# Designing a minibinder against an archaeal YkgJ family protein

The target is a YkgJ family cysteine cluster protein from Archaea.

Target sequence: MDGVRFSCQSNCGKCCDEPGGIVYLSPDDARRLADHAGLSVAAWLERDTRQTYDGRFILKSREEDGVCIHLNEHQQCDVYDVRPSQCKAFPWWGENLATASAWKNVKSMCPGIDAEDAILVDGQTIRLNIFADRTSTKGFRTWPPSNQP

Starting binder sequence: DREENRAEFREILREFRDSTQDVKALLRSGLLTREQVREFKRQAERFRRLLRRIREIDDPELYFRFRRRRRFIELFRLSREEKPRVRRTLRQQ

Computed backbone of the complex, before any changes:
């Protein structure tokens, strides 16, 4: 059976607590987060994002330590229910799954892997998350986004 | 396991050195703002701190954080087509 036992732990923000971490955004991520904030997408992009040198929208970071602006003082994501596809796909990123050593290193920091309350996440679901993360990493550079394939 | 981590560690170091070259090229060609250069400098310092810690402590969590730095490294990489053009422009200053 191709699968991994996993359950994201409710009091854990370790994957968010990454100084200098980069959170790419899809257009759907921007819609969800703007709706959650009660803002137009353009206003939300101005408030909570910045752009890479090649123009892709990414989440802002706290100036003092470079950690995501949405990690709160309780070590939890304050937009967890609407979090970006990249964050939802964690730990199912291609580079995390590329070698046994990479996966062992992820297990050392992510308490959701093999947690007591974990459920089986099958290989198809894992592949869908790998795809979602890769798609978000392509990003978008204008709002509204380009409709080109 | 330890051998795989060290092999990938060496590869990521090479990628980081390449990205440093690309940042210099982008700055001189006018493709980076001062704020973007400051961000790269902050990220490079975080990278160096991780490097120092991994050399002192062979900890799986540090290797995870080190691998994750690839997402930062990718922000500043020139494409295969861009590298020779941008680097040539710098030499013509």
């Amino acid at each position: 059976m191709d699968g991994v036992r996993f359950s994201c732990q409710s009091n854990c923000g370790k994957c968010c607590d990454e100084p200098g971490g980069i959170v790419y955004l899809s257009p759907d991520d921007a819609r969800r987060l703007a709706d959650h904030a009660g803002l137009s997408v353009a206003a939300w992009l101005e408030r909570d994002t910045r752009q890479t040198y090649d123009g892709r929208f990414i989440l802002k970071s706290r100036e003092e330590d470079g950690v995501c602006i949405h990690l709160n003082e309780h070590q939890q994501c304050d937009v967890y229910d609407v979090r970006p596809s990249q964050c939802k796909a964690f730990p199912w990123w291609g580079e995390n799954l590329a070698t046994a050593s990479a996966w062992k290193n992820v297990k050392s920091m992510c308490p959701g892997i093999d947690a007591e309350d974990a459920i089986l996440v099958d290989g198809q679901t894992i592949r869908l998350n790998i795809f979602a993360d890769r798609t978000s990493t392509k990003g978008f550079r204008t709002w509204p986004p380009s409709n080109q394939p | 396991d330890r051998e795989e981590n060290r092999a990938e560690f060496r590869e990521i170091l090479r990628e980081f050195r390449d990205s440093t070259q690309d940042v210099k090229a982008l700055l001189r060609s006018g493709l980076l703002t001062r704020e973007q250069v400051r961000e790269f400098k902050r990220q490079a310092e975080r990278f160096r701190r991780l490097l120092r810690r991994i050399r002192e402590i062979d900890d799986p969590e540090l290797y995870f954080r080190f691998r994750r730095r690839r997402r930062f490294i990718e922000l500043f990489r020139l494409s295969r087509e861009e590298k020779p053009r941008v680097r040539r422009t710098l030499r013509q200053q």

Nothing here is measured in a laboratory: the structures are predicted, and each mutation's effect is judged by computation.

## Helix 2 and the target's Arg50

The first variant changes glutamate 39 to aspartate, in the binder's helix 2, and scores above the starting design. Both acids form a salt bridge with the target's Arg50, but aspartate is one carbon shorter. Nearby, the binder's Arg42 gains a salt bridge with the target's Glu63, so the shorter reach may let the helix settle more favorably. This variant becomes the baseline, the best design so far, on which new variants are built and against which they are judged.

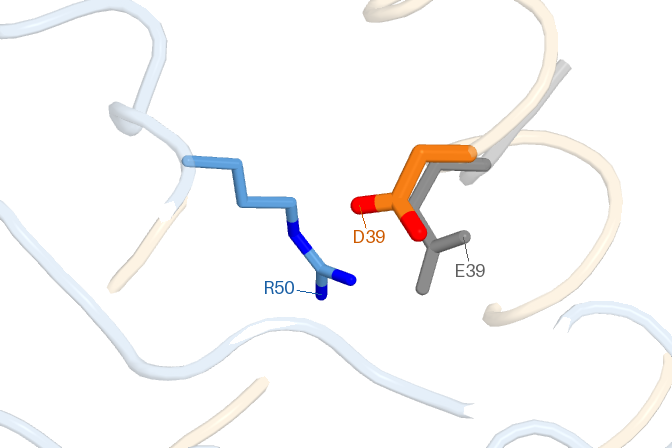
Glutamate 39 to aspartate beside the target's Arg50, with the old side chain in gray, the new one in orange and target residues in blue. Dashes in these pictures mark polar contacts in a single prediction; the text goes by what most predictions agree on, which may be fewer bonds.

## The contact face of helix 3

Mutating glutamate 61 to threonine together with arginine 67 to glutamate is predicted to weaken binding greatly. In the baseline, Glu61 rests against the target's Met109 and hydrogen bonds through its backbone to Ser108, while Arg67 lies against the target's Ala102. The variant has no reliable predicted placement, so its contacts are unknown. The shorter side chain, the charge reversal or both could be responsible.

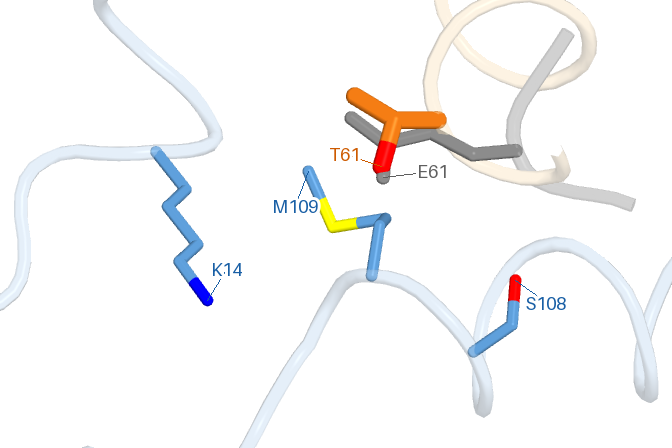
Glutamate 61 to threonine, with the target's Lys14, Ser108 and Met109.

With arginine 69 to histidine, predicted affinity decreases sharply. Histidine keeps arginine's hydrogen bond to the backbone of the target's Pro19, and also packs against and hydrogen bonds to Glu18. The binder's Arg65 gains packing on that glutamate, while its Arg46 loses packing on the target's Gly20. These contacts do not explain so large a drop. One possibility is that this acidic target loop prefers a full positive charge, which histidine mostly lacks at neutral pH.

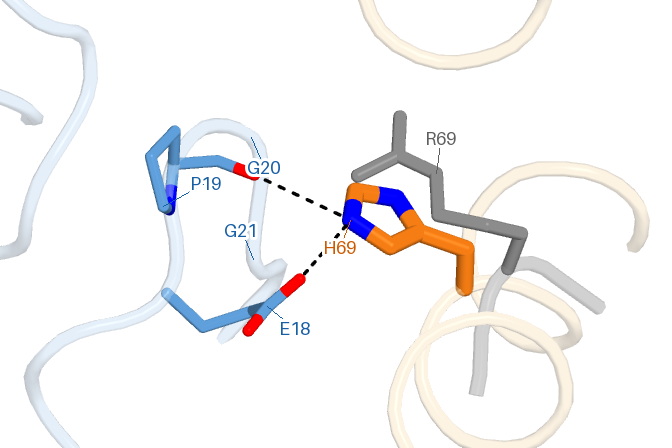
Arginine 69 to histidine, with the target's Glu18, Pro19, Gly20 and Gly21.

A variant combining proline 60 to glutamine, glutamate 61 to tyrosine, arginine 68 to threonine and arginine 71 to lysine scores far below the baseline. The model cannot place it with confidence. In the baseline, Pro60 and Glu61 sit against the target helix bearing Asn105, Ser108 and Met109. Arg68 hydrogen bonds to the backbone of the target's Cys15 and lies against Glu18 and Trp93. Arg71 also lies on Trp93 and forms salt bridges with the target's Glu95 and Asp133. Threonine lacks arginine's reach and charge, and lysine lacks its flat, hydrogen-bonding tip, but no single mutation can be blamed.

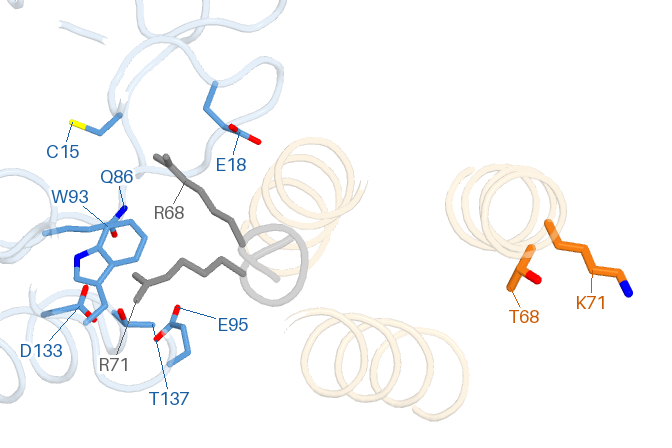
Arginine 71 to lysine and arginine 68 to threonine, overlaid on the baseline pose, with target residues including Cys15, Glu18, Trp93, Glu95 and Asp133.

## The loop after helix 1 and the amino terminus

Changing leucine 32 to valine, in the loop after helix 1, leaves predicted affinity about the same. Both side chains pack against the target's Tyr53, and the binder's Phe76 now joins them there. A smaller hydrophobic residue appears to serve equally well, and the baseline keeps its leucine.

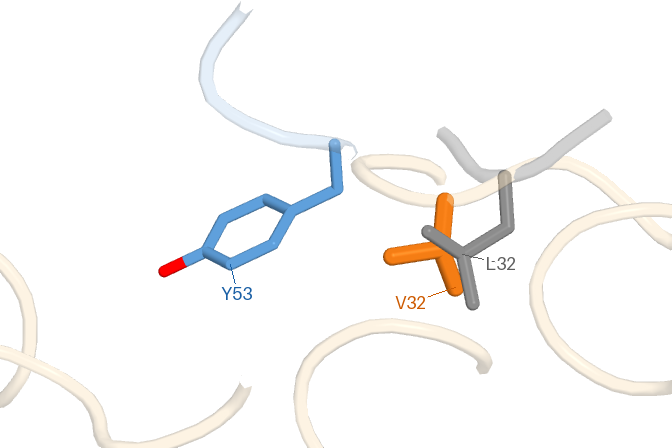
Leucine 32 to valine, with the target's Tyr53.

At the amino terminus, aspartate 1 to leucine with asparagine 5 to serine is predicted to destabilize the complex severely. Asp1 only grazes the target's Ser101 and Lys104, and leucine makes no lasting contact. Asn5, in helix 1, hydrogen bonds to the target's Asn105, whereas serine bonds to Ser101 instead. The binder's Glu8 gains a hydrogen bond to the target's Thr99. Losing the Asn105 bond or the negative charge near Lys104 may matter, though these modest shifts hardly account for the size of the effect.

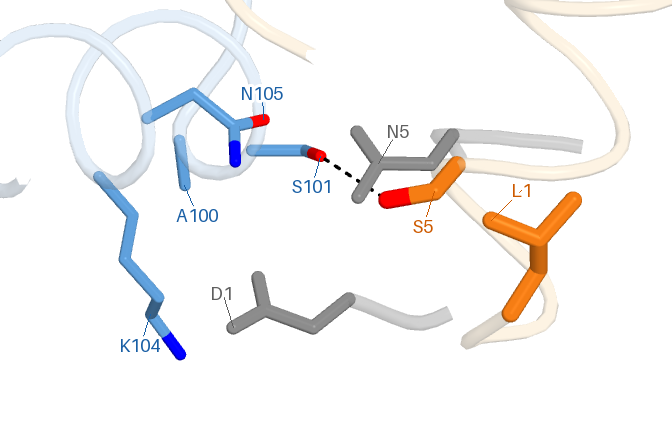
Asparagine 5 to serine and aspartate 1 to leucine, with the target's Ala100, Ser101, Lys104 and Asn105.

## Helix 3 and the residues around the target's Tyr53

Pairing arginine 69 to glutamate with glutamate 82 to isoleucine is predicted to diminish binding greatly. No dependable pose emerges. Glutamate cannot donate Arg69's hydrogen bond to the backbone of the target's Pro19, and it would put a negative charge near the target's Asp17 and Glu18. In helix 4, Glu82 both packs against and hydrogen bonds to the target's Tyr53, and an isoleucine side chain could only pack. The effect of histidine makes position 69 a reasonable suspect, but this pair does not isolate it.

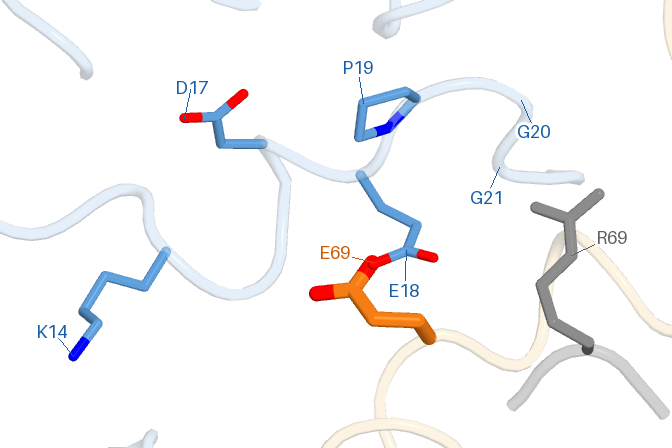
Arginine 69 to glutamate, overlaid on the baseline pose, with target residues including Asp17, Glu18, Pro19 and Gly20.

Predicted affinity decreases steeply with leucine 26 to phenylalanine and phenylalanine 76 to leucine. In the baseline, Leu26 of helix 1 packs against the target's Tyr53, which Phe76 of helix 3 only brushes. The exchange preserves the binder's composition but moves the bulky ring, perhaps crowding the tyrosine or disturbing the binder's own packing. The variant's position on the target is too uncertain to tell.

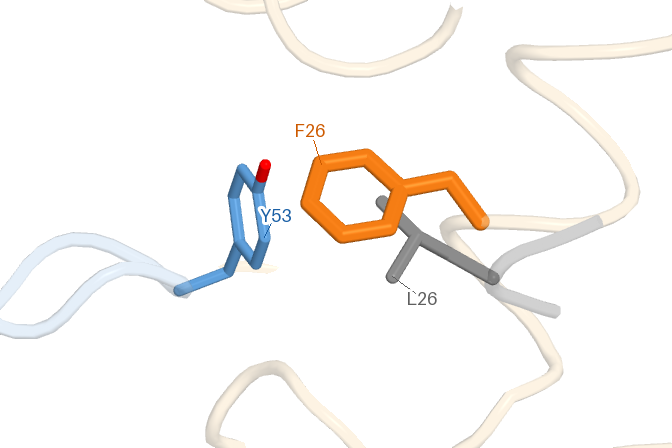
Leucine 26 to phenylalanine, overlaid on the baseline pose, with the target's Tyr53.

The next variant carries glutamine 43 to phenylalanine, arginine 65 to glutamate, phenylalanine 76 to asparagine and leucine 78 to proline. It scores far below the baseline and has no trustworthy pose. Gln43, in helix 2, hydrogen bonds to the backbone of the target's Gly20, which a phenyl ring cannot do. Arg65 bonds to the backbone of the target's Asp17 and pairs with Glu18, where glutamate would likely be repelled. Phe76 and Leu78 have only marginal contact with the target's Tyr53, though asparagine and proline could reshape the end of helix 3 and the loop after it. Any of these changes may contribute.

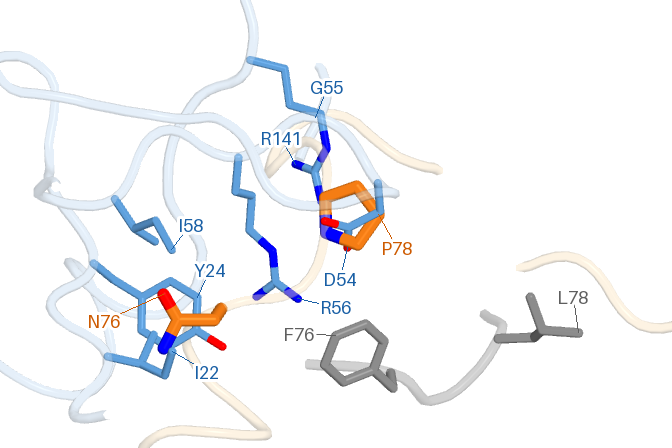
Phenylalanine 76 to asparagine and leucine 78 to proline, overlaid on the baseline pose, with target residues including Ile22, Tyr24, Asp54 and Arg56.

Together, leucine 32 to glycine, glutamine 43 to valine, arginine 68 to methionine and phenylalanine 76 to tryptophan are predicted to weaken binding drastically. Again the placement is unresolved. Glycine removes the side chain that meets the target's Tyr53, and tryptophan adds bulk near that ring. Valine cannot supply Gln43's hydrogen bond to the target's Gly20. Methionine might still lie against the target's Trp93, but lacks Arg68's charge and its means of bonding to the Cys15 backbone. These effects cannot be separated.

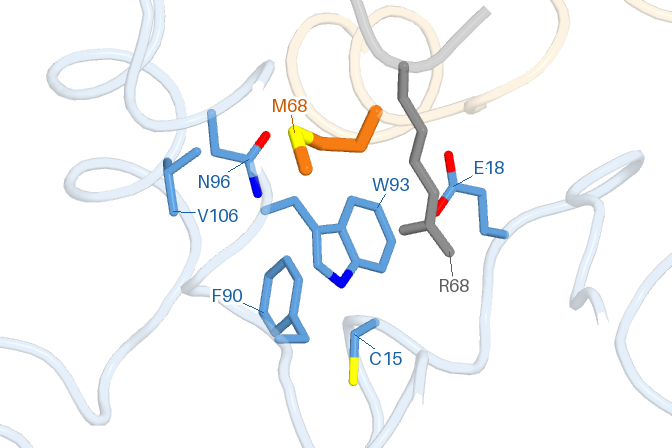
Arginine 68 to methionine, with target residues including Cys15, Glu18, Phe90 and Trp93.

Arginine 77 to valine, combined with glutamate 82 to leucine, is predicted to destabilize the complex greatly. In the baseline both residues hydrogen bond to the target's Tyr53, with Arg77 using its backbone in the loop after helix 3. Valine could in principle keep that bond, though its branching may alter the loop, while leucine has no polar tip to replace that of Glu82. The model finds no convincing arrangement in which to check either idea, and the baseline still differs from the start only by Asp39.

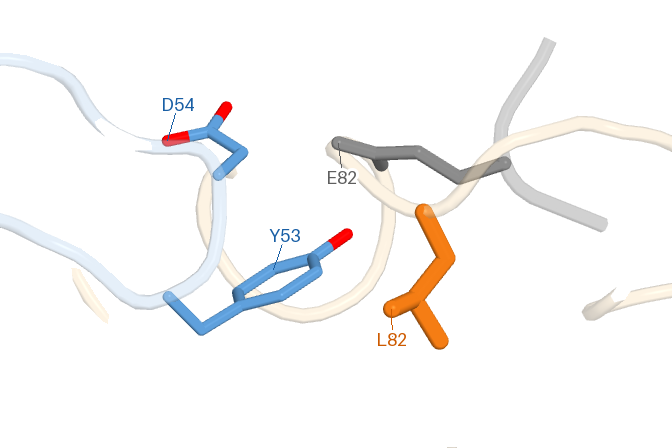
Glutamate 82 to leucine, overlaid on the baseline pose, with the target's Tyr53 and Asp54.

## Helices 2 and 3 along the target's loops

Mutating arginine 46 to tyrosine along with phenylalanine 72 to methionine is predicted to strengthen binding. Arg46, in helix 2, packs against the target's Pro19 and Gly20. Tyrosine keeps those contacts, extends them to Asp65 and Gly66, and hydrogen bonds to the Gly66 backbone. A flat ring plausibly suits these loops, where glycines leave the backbone exposed. The binder's Arg42 also gains hydrogen bonds to the target backbone at Arg62 and Glu63, as does the binder's Arg65 at Lys14.

Position 72, in helix 3, only skims the target's Ile22 with either side chain. The contacts therefore point toward the tyrosine, although it is not tested alone. Both mutations enter the baseline.

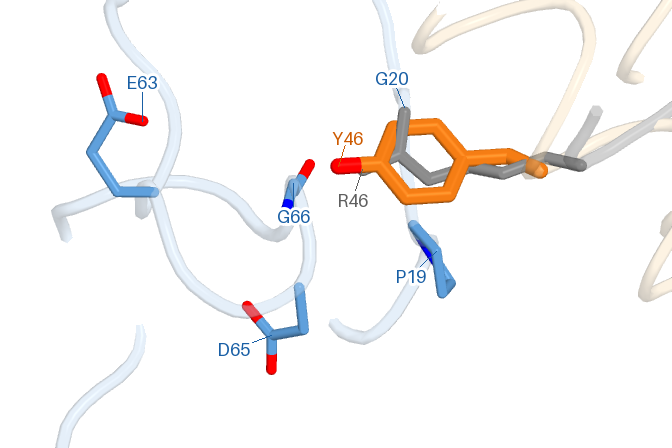
Arginine 46 to tyrosine, with the target's Pro19, Gly20, Glu63, Asp65 and Gly66.

With serine 29 to alanine and glutamine 36 to asparagine, predicted affinity increases. Position 29, in helix 1, has no persistent target contact before or after, and position 36, in helix 2, packs against the target's Tyr53 with either amide. The contacts do not explain the gain. Alanine generally favors helices more than serine does, and the shorter amide may fit more neatly. Both mutations are carried forward.

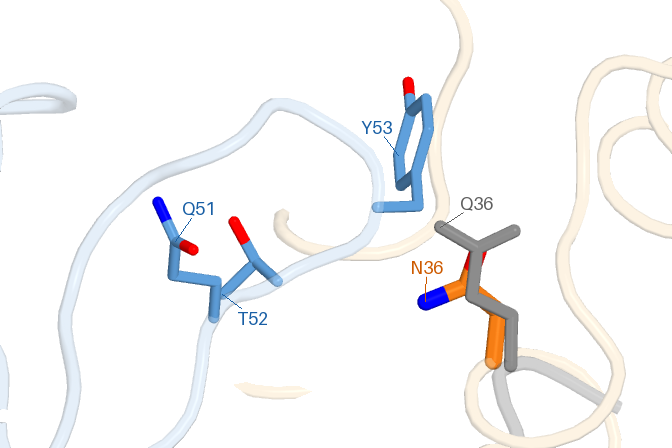
Glutamine 36 to asparagine, with the target's Gln51, Thr52 and Tyr53.

Arginine 69 to histidine, made on this updated baseline, is predicted to diminish binding. Here Arg69 forms a salt bridge with the target's Glu18 and hydrogen bonds to the backbone of Pro19 and Gly20, whereas histidine scarcely reaches Glu18. The binder's Gln43 and Tyr46 both lose contact with Gly20. Tyr46 instead packs against and hydrogen bonds to Glu18, and the binder's Arg42 gains packing on the target's Gly66. The drop is smaller than before, but both tests suggest that arginine's length and charge suit this loop. Arg69 stays.

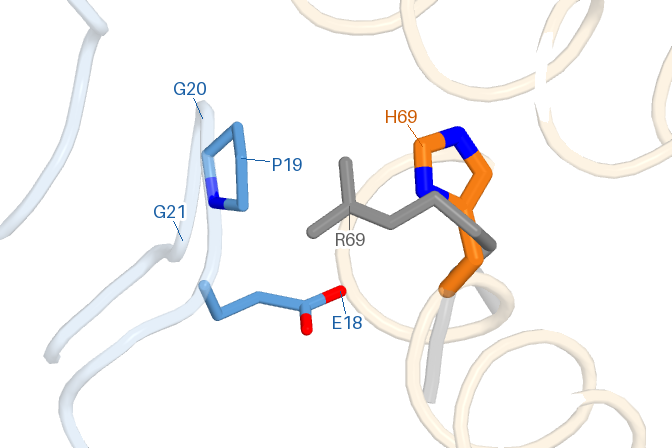
Arginine 69 to histidine in the updated baseline, with the target's Glu18, Pro19, Gly20 and Gly21.

A variant with leucine 32 to methionine, arginine 70 to lysine, phenylalanine 76 to tyrosine and threonine 89 to arginine is predicted to boost binding. Methionine keeps the packing against the target's Tyr53, and Tyr76 now rests against that ring, which phenylalanine only brushed. The binder's Leu75 leaves the target's Ile22 to pack against Tyr53 and hydrogen bond to it through the backbone. Meanwhile, the binder's Glu82 loses its hydrogen bond to Tyr53, so that bond appears dispensable here.

Positions 70 and 89, in helices 3 and 4, make no sustained target contact before or after. Closer enclosure of Tyr53 is a plausible reason for the gain, but no one mutation can be credited. All four are kept.

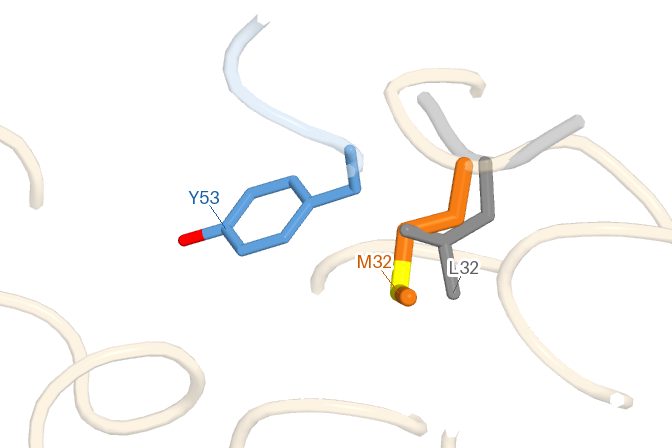
Leucine 32 to methionine, with the target's Tyr53.

## The whole interface

This last variant is the best overall. It scores far above the starting design, with a confidently predicted interface, and carries Ala29, Met32, Asn36, Asp39, Tyr46, Lys70, Met72, Tyr76 and Arg89.

Final binder sequence: DREENRAEFREILREFRDSTQDVKALLRAGLMTRENVRDFKRQAEYFRRLLRRIREIDDPELYFRFRRRKRMIELYRLSREEKPRVRRRLRQQ

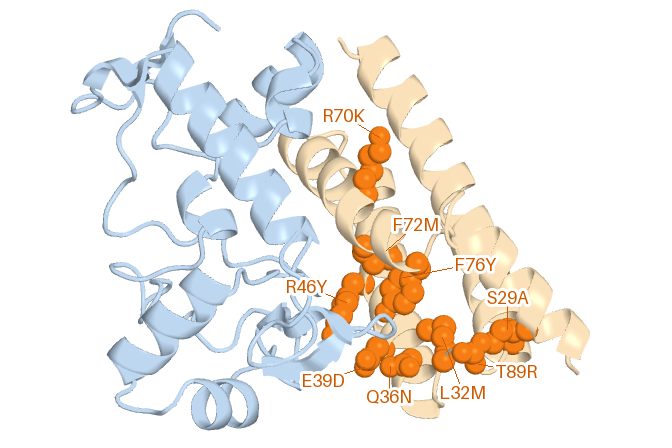
The final complex, with the target in pale blue, the binder in pale orange and side chains that differ from the start as orange spheres.

The predictions favor a row of arginines on the binder's helix 3. Arg65 and Arg69 engage the target's Glu18 and the surrounding backbone, Arg68 and Arg71 lie against the target's Trp93, and Arg71 also pairs with Glu95 and Asp133. Only Arg69 is tested alone. The binder's Phe64, never mutated, provides hydrophobic packing against the target's Phe90, Val106 and Met109, with Pro60 and Glu61 making contacts alongside it.

On helix 2, the favored residues are a short acid at 39 facing the target's Arg50, a hydrogen-bonding glutamine at 43 beside Gly20, and a tyrosine at 46 spanning Pro19 and Gly66. The target's Tyr53 is best served by close packing from the binder's Leu26, Met32, Asn36, Leu75 and Tyr76, with some latitude in hydrophobic size at 32. At the amino terminus, the predictions favor keeping the polar Asp1 and Asn5 near the target's Lys104 and Asn105.

The clearest substitution to avoid is histidine at 69. On evidence from combined mutations only, the predictions also disfavor acidic or uncharged replacements for the contacting arginines of helix 3, hydrophobic residues at 43, and exchanging the side chains at 26 and 76.